User: The target is a bacterial DUF2442 domain-containing protein, or possibly one domain of it.

Target sequence: MIPKVIEIKPLEGYRLWLRFHDGTSGTVDLSAELWGPMFEPLKDKNLFAQATIDPELETVTWPNGADLAPEFLYQQTVQS

Starting nanobody, numbered sequentially: EVQLVESGGGLVQAGGSLRLSCVASGIIVSLNRIAWYRQPPGNERDWVATIRGDRIHYADSVKGRFTVSRDNAKNTLYLQMNSLEPEDTATYYCWDKRNQIWGQGTLVTVSS

All structures and outcomes here are computed predictions, not measurements.

Do S30→D in CDR1 and K97→I in CDR3 together reduce the binder's affinity?

Advisor: No, they are predicted to raise it, and this mutant becomes the baseline. Neither serine nor aspartate at 30 holds a steady contact. K97 rests against target L57 and hydrogen-bonds to its backbone, whereas isoleucine only grazes it. The contacts don't explain the gain, and neither edit can be credited alone.

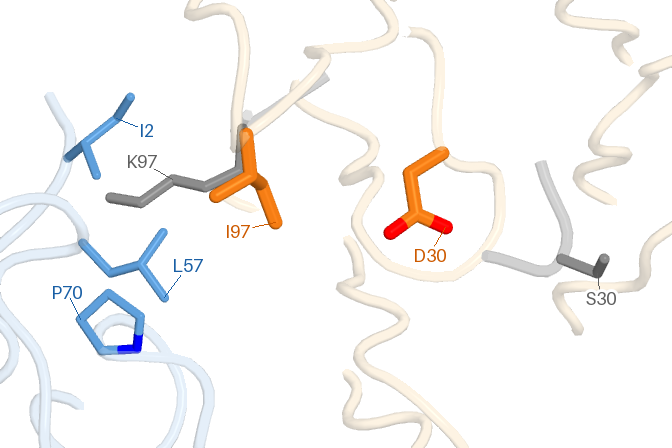
K97→I and S30→D are shown with target I2, L57 and P70, with old side chains gray, new ones orange and target residues blue. Dashes in these pictures mark polar contacts in a single prediction; the text follows the consensus of the predictions, so the two can differ.

User: How does R33→D in CDR1 compare with the baseline?

Advisor: Its predicted affinity falls far short. Binder R33 forms a salt bridge with target D67, and the mutant has no reliable modelled placement. Putting one acid opposite another probably turns attraction into repulsion.

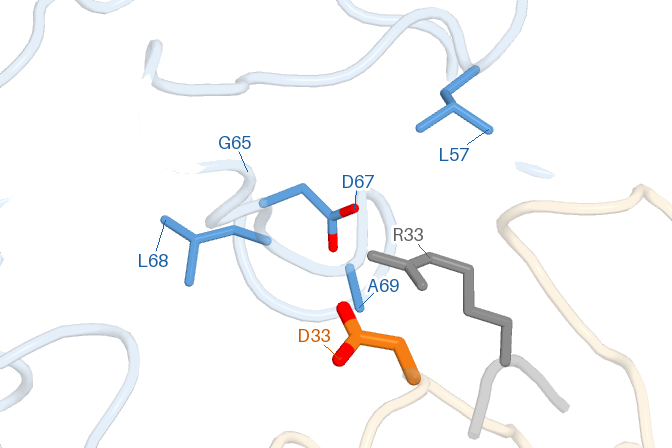
R33→D is shown with target L57, D67, L68 and A69.

User: True or false: with D54→L in CDR2, the binder no longer binds as well as the baseline.

Advisor: True, it is predicted to bind far less well. D54 only brushes target W35, G36 and P37, and leucine keeps no steady contact. Such faint contacts don't account for so large a drop.

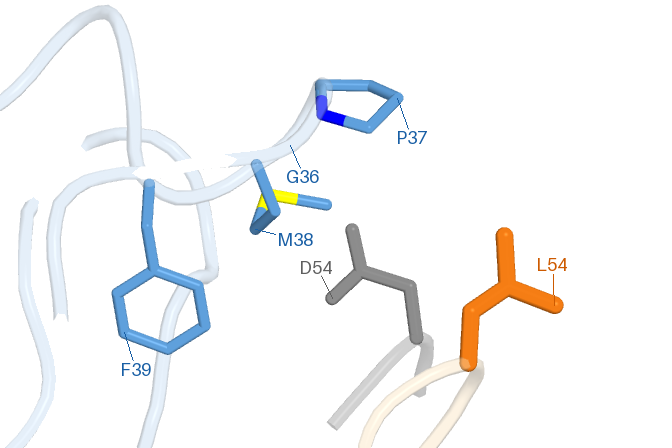
D54→L is shown with target G36, P37, M38 and F39.

User: Classify A35→S in CDR1 as affinity-enhancing, affinity-reducing or neutral.

Advisor: Affinity-enhancing in the predictions, so it joins the baseline. Alanine hardly reaches target E71, while serine hydrogen-bonds to it, probably helping by giving the carboxylate a partner with little added bulk. Binder I97 also settles against target L57 and P70, and binder R33 against L57, though binder R52 loses its packing on target L68.

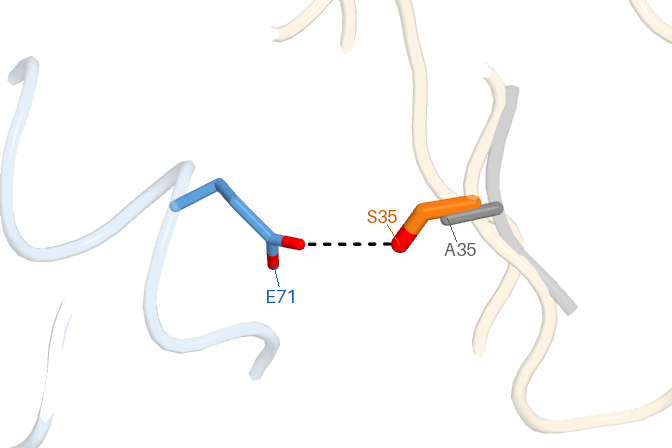
A35→S is shown with target E71.

User: Would S35→H at that same position help or hurt?

Advisor: It is predicted to hurt badly. Histidine still hydrogen-bonds to target E71 and also presses against it, but binder T50 loses its own bond to that glutamate. The ring may be too large for a spot that suits serine.

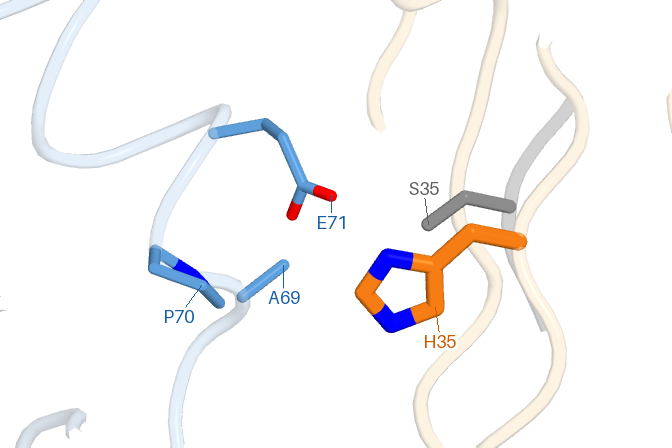
S35→H is shown with target A69, P70 and E71.

User: Does Q100→H in CDR3 reduce affinity?

Advisor: Yes, predicted affinity drops. Both side chains only skim target E56, but binder I97 loses its packing against target P70. The cost may be indirect, through a shift in the loop.

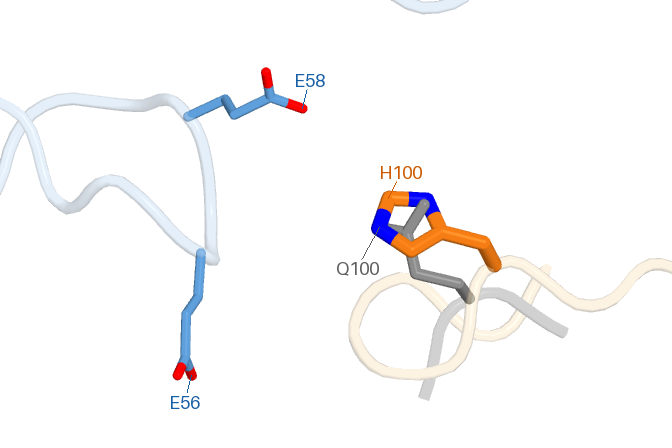
Q100→H is shown with target E56 and E58.

User: Where does I97→H in CDR3 stand against the baseline?

Advisor: It outperforms it in predicted affinity and is carried forward. Like isoleucine, histidine lies against target L57 and P70, and it adds a hydrogen bond to the L57 backbone, as the original lysine had. Combining that bond with packing on both residues probably explains the gain.

Other contacts shift too. Binder R33 moves from target L57 to A69, and binder H57 gains packing on target E33. Binder T50 loses its bond to target E71, and binder R52 its packing on A69.

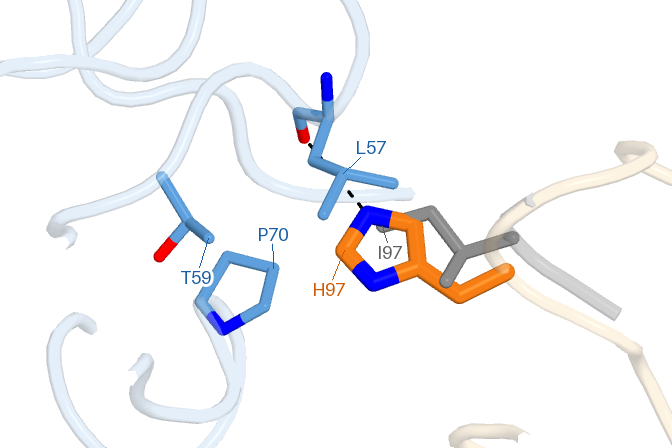
I97→H is shown with target L57, T59 and P70.

User: True or false: R55→Y in CDR2, with R98→L in CDR3, leaves the binder weaker than the baseline.

Advisor: True, much weaker by prediction. Binder R55 forms a salt bridge with target E33, hydrogen-bonds to the backbone of E33 and W35, and lies against W35 and F39. Tyrosine keeps the W35 and F39 contacts and adds packing and a backbone bond at M38, but loses E33.

Binder R98 gives up its salt bridge with target E56, leaving leucine just grazing target E56 and L57. Losing two charge pairs is a plausible cause, though their shares can't be separated.

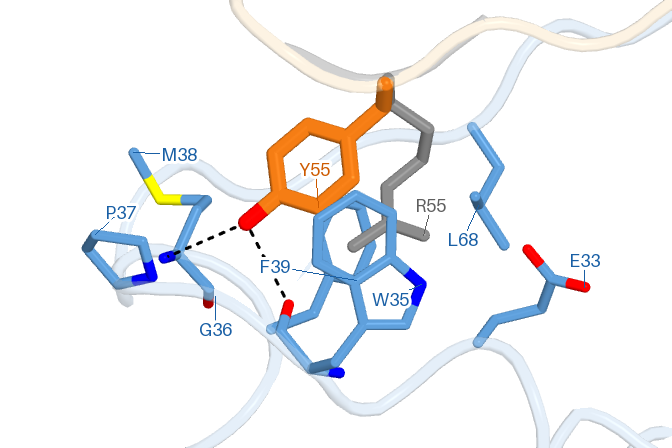
R55→Y is shown with target E33, W35, M38, F39 and L68.

User: Is R55→I alone enhancing, reducing or neutral?

Advisor: Strongly affinity-reducing, as modelled. Isoleucine still meets target W35 and F39, but the salt bridge and backbone bonds vanish, and binder H57 stops packing on target E33. Covering the aromatic residues appears insufficient without arginine's charged, hydrogen-bonding tip.

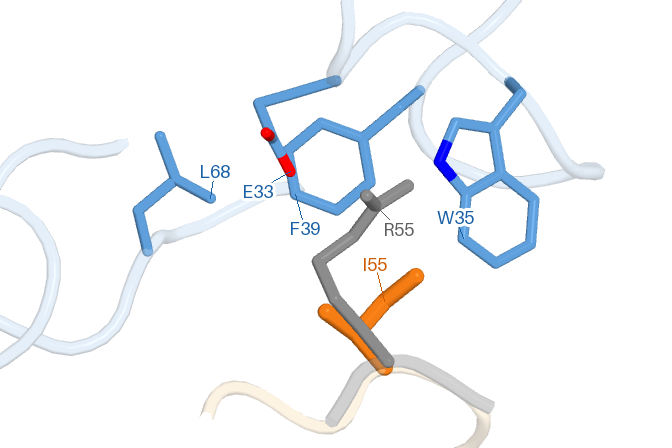
R55→I is shown with target E33, W35, F39 and L68.

User: Would R33→N in CDR1 plus A59→V in CDR2 help or hurt?

Advisor: The pair is predicted to hurt greatly, and no dependable binding arrangement emerges. In the baseline, binder R33 pairs with the charge of target D67, bonds to its backbone and rests on L68 and A69, while binder A59 only brushes target Q75. Losing the arginine is the likelier cause, given the aspartate result, but valine may contribute.

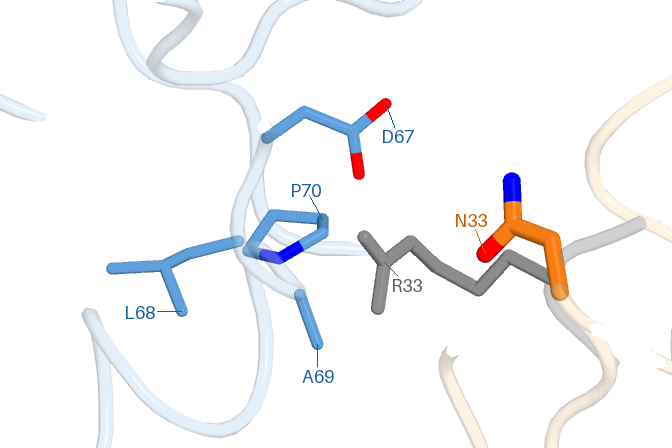
R33→N, laid onto the earlier design's pose, is shown with target D67, L68, A69 and P70.

User: Does D54→E in CDR2 lower affinity?

Advisor: No, predicted affinity stays about the same, and the baseline keeps D54. Both acids make only glancing contact with target W35. Since glutamate is tolerated and leucine is not, charge or polarity may matter here more than direct contact.

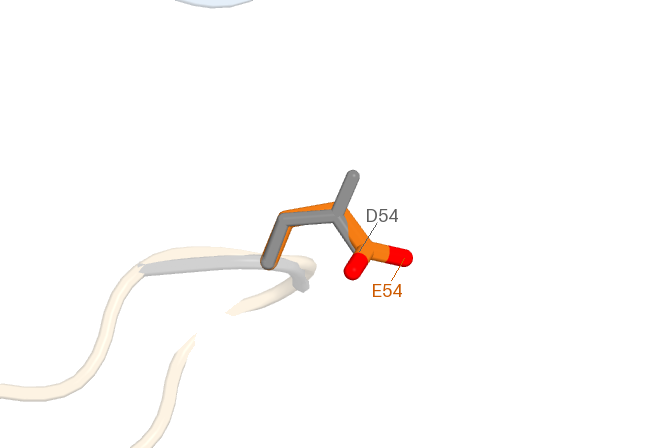
D54→E is shown, with no target residue close enough to draw.

User: How does R33→Y in CDR1 measure up to the baseline?

Advisor: It falls far short in modelled affinity. Tyrosine lies against target L57 and A69 but loses both the salt bridge and the backbone bond to D67. Binder H97 trades its bond to the target L57 backbone for one to E71, while binder H57 and D60 lose packing on target E33 and Q75, respectively. A neutral ring apparently cannot replace the positive charge facing D67.

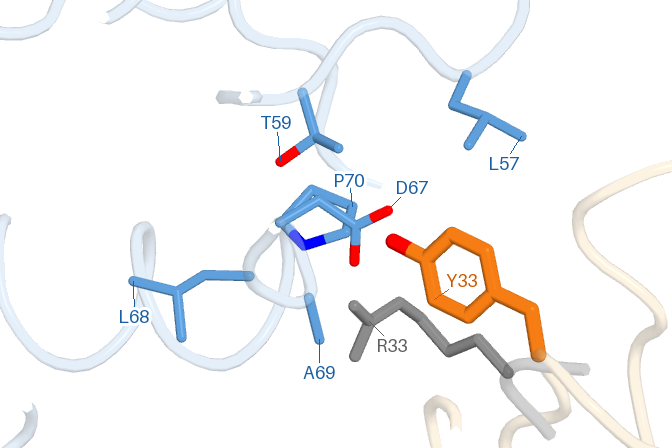
R33→Y is shown with target L57, D67, L68, A69 and P70.

User: True or false: with H57→N in CDR2, the binder no longer matches the baseline.

Advisor: True, it is expected to bind less well. Binder H57 hydrogen-bonds to target E33 and nestles against both E33 and F72. Asparagine keeps only F72, perhaps because its shorter side chain cannot span the two.

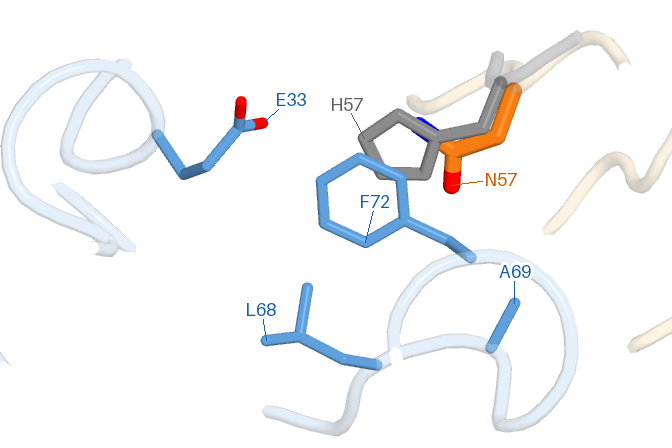
H57→N is shown with target E33, L68, A69 and F72.

User: How would you classify H57→M?

Advisor: Strongly affinity-reducing in the predictions. Methionine keeps target F72 and adds A69, but loses both contacts with target E33. Extra nonpolar packing seems a poor exchange for the hydrogen bond.

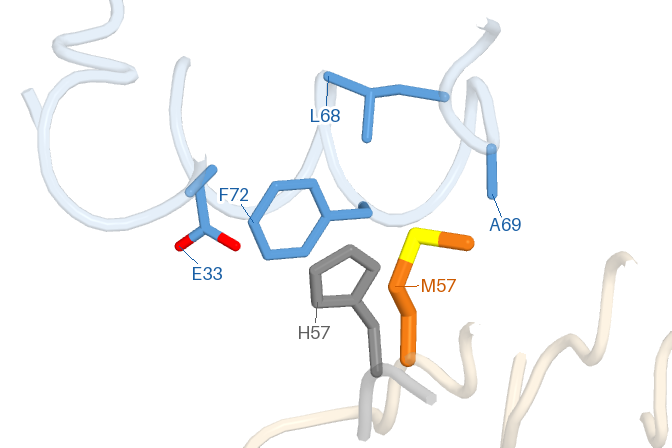
H57→M is shown with target E33, L68, A69 and F72.

User: Would R52→L in CDR2 help or hurt?

Advisor: It is predicted to hurt a great deal. Binder R52 makes a salt bridge with target D67, which leucine scarcely reaches. Binder H97 also loses its hold on target L57, and binder H57 its packing on target E33. This suggests D67 needs both arginines, and that their grip steadies other contacts.

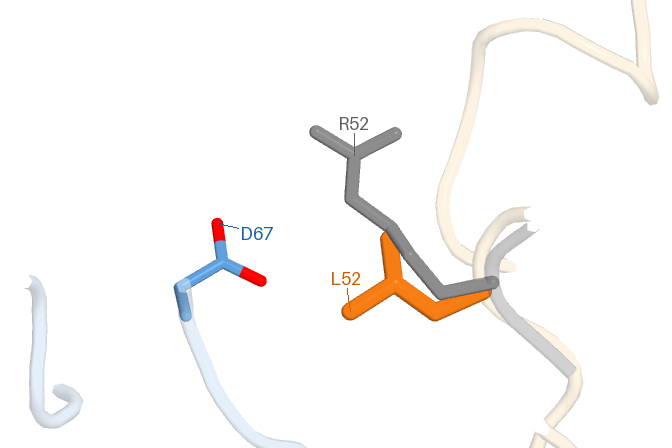
R52→L is shown with target D67.

User: Does H57→V in CDR2 reduce affinity?

Advisor: Yes, predicted affinity falls sharply. Valine retains only the packing on target F72. All three replacements for binder H57 lose target E33, which is the likely shared cause. Asparagine may cost least because it remains polar beside that acid, though the contacts don't show this.

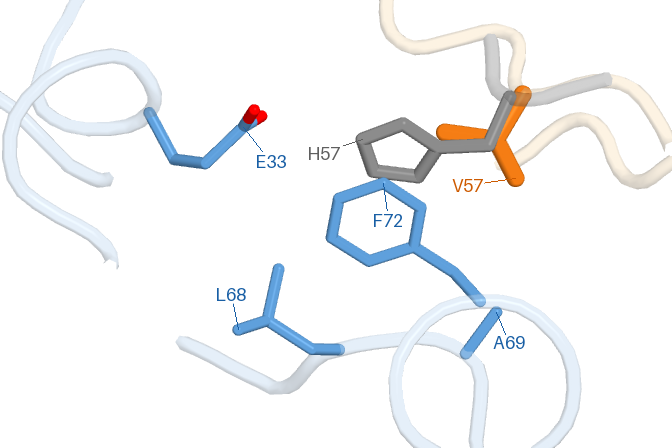
H57→V is shown with target E33, L68, A69 and F72.

User: Which design is best overall, and what does this target want from a binder?

Advisor: The best carries S30→D, A35→S and K97→H, the last by way of isoleucine. It is predicted to bind far better than the start, with a confidently modelled interface.

Final sequence: EVQLVESGGGLVQAGGSLRLSCVASGIIVDLNRISWYRQPPGNERDWVATIRGDRIHYADSVKGRFTVSRDNAKNTLYLQMNSLEPEDTATYYCWDHRNQIWGQGTLVTVSS

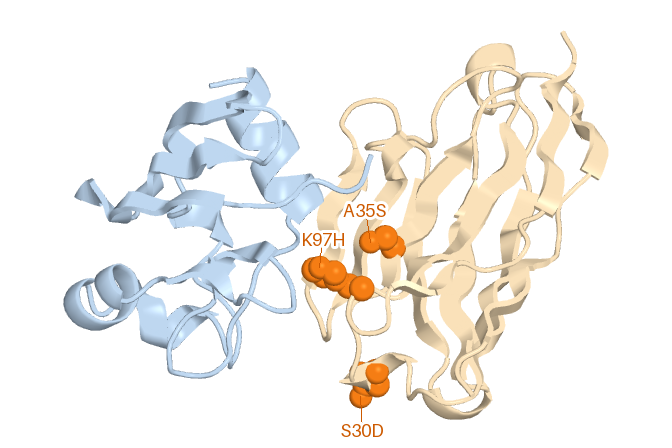
The whole final complex is shown with the target pale blue, the binder pale orange and the changed side chains as orange spheres.

The predictions favor meeting the target's acids with positive charges and hydrogen-bond donors. Binder R33 and R52 pair with target D67, while binder R55 and H57 engage target E33 and also cover the neighboring aromatics W35, F39 and F72. Binder R98 pairs with target E56, though its value is not isolated.

They also favor a small donor, serine, at binder 35 facing target E71, and histidine at binder 97 to pack on target L57 and P70 while bonding to the L57 backbone. Binder Y37, W47, Y58, D60, W95 and W102 supply further contacts around target I2, E71, F72, Q75 and Q79, but remain untested.

The predictions argue against histidine at binder 35 or 100, and against replacing the acid at binder 54 with leucine. Above all, they disfavor giving up the charged or hydrogen-bonding side chains at binder 33, 52, 55 and 57, even where the replacement keeps or adds hydrophobic packing.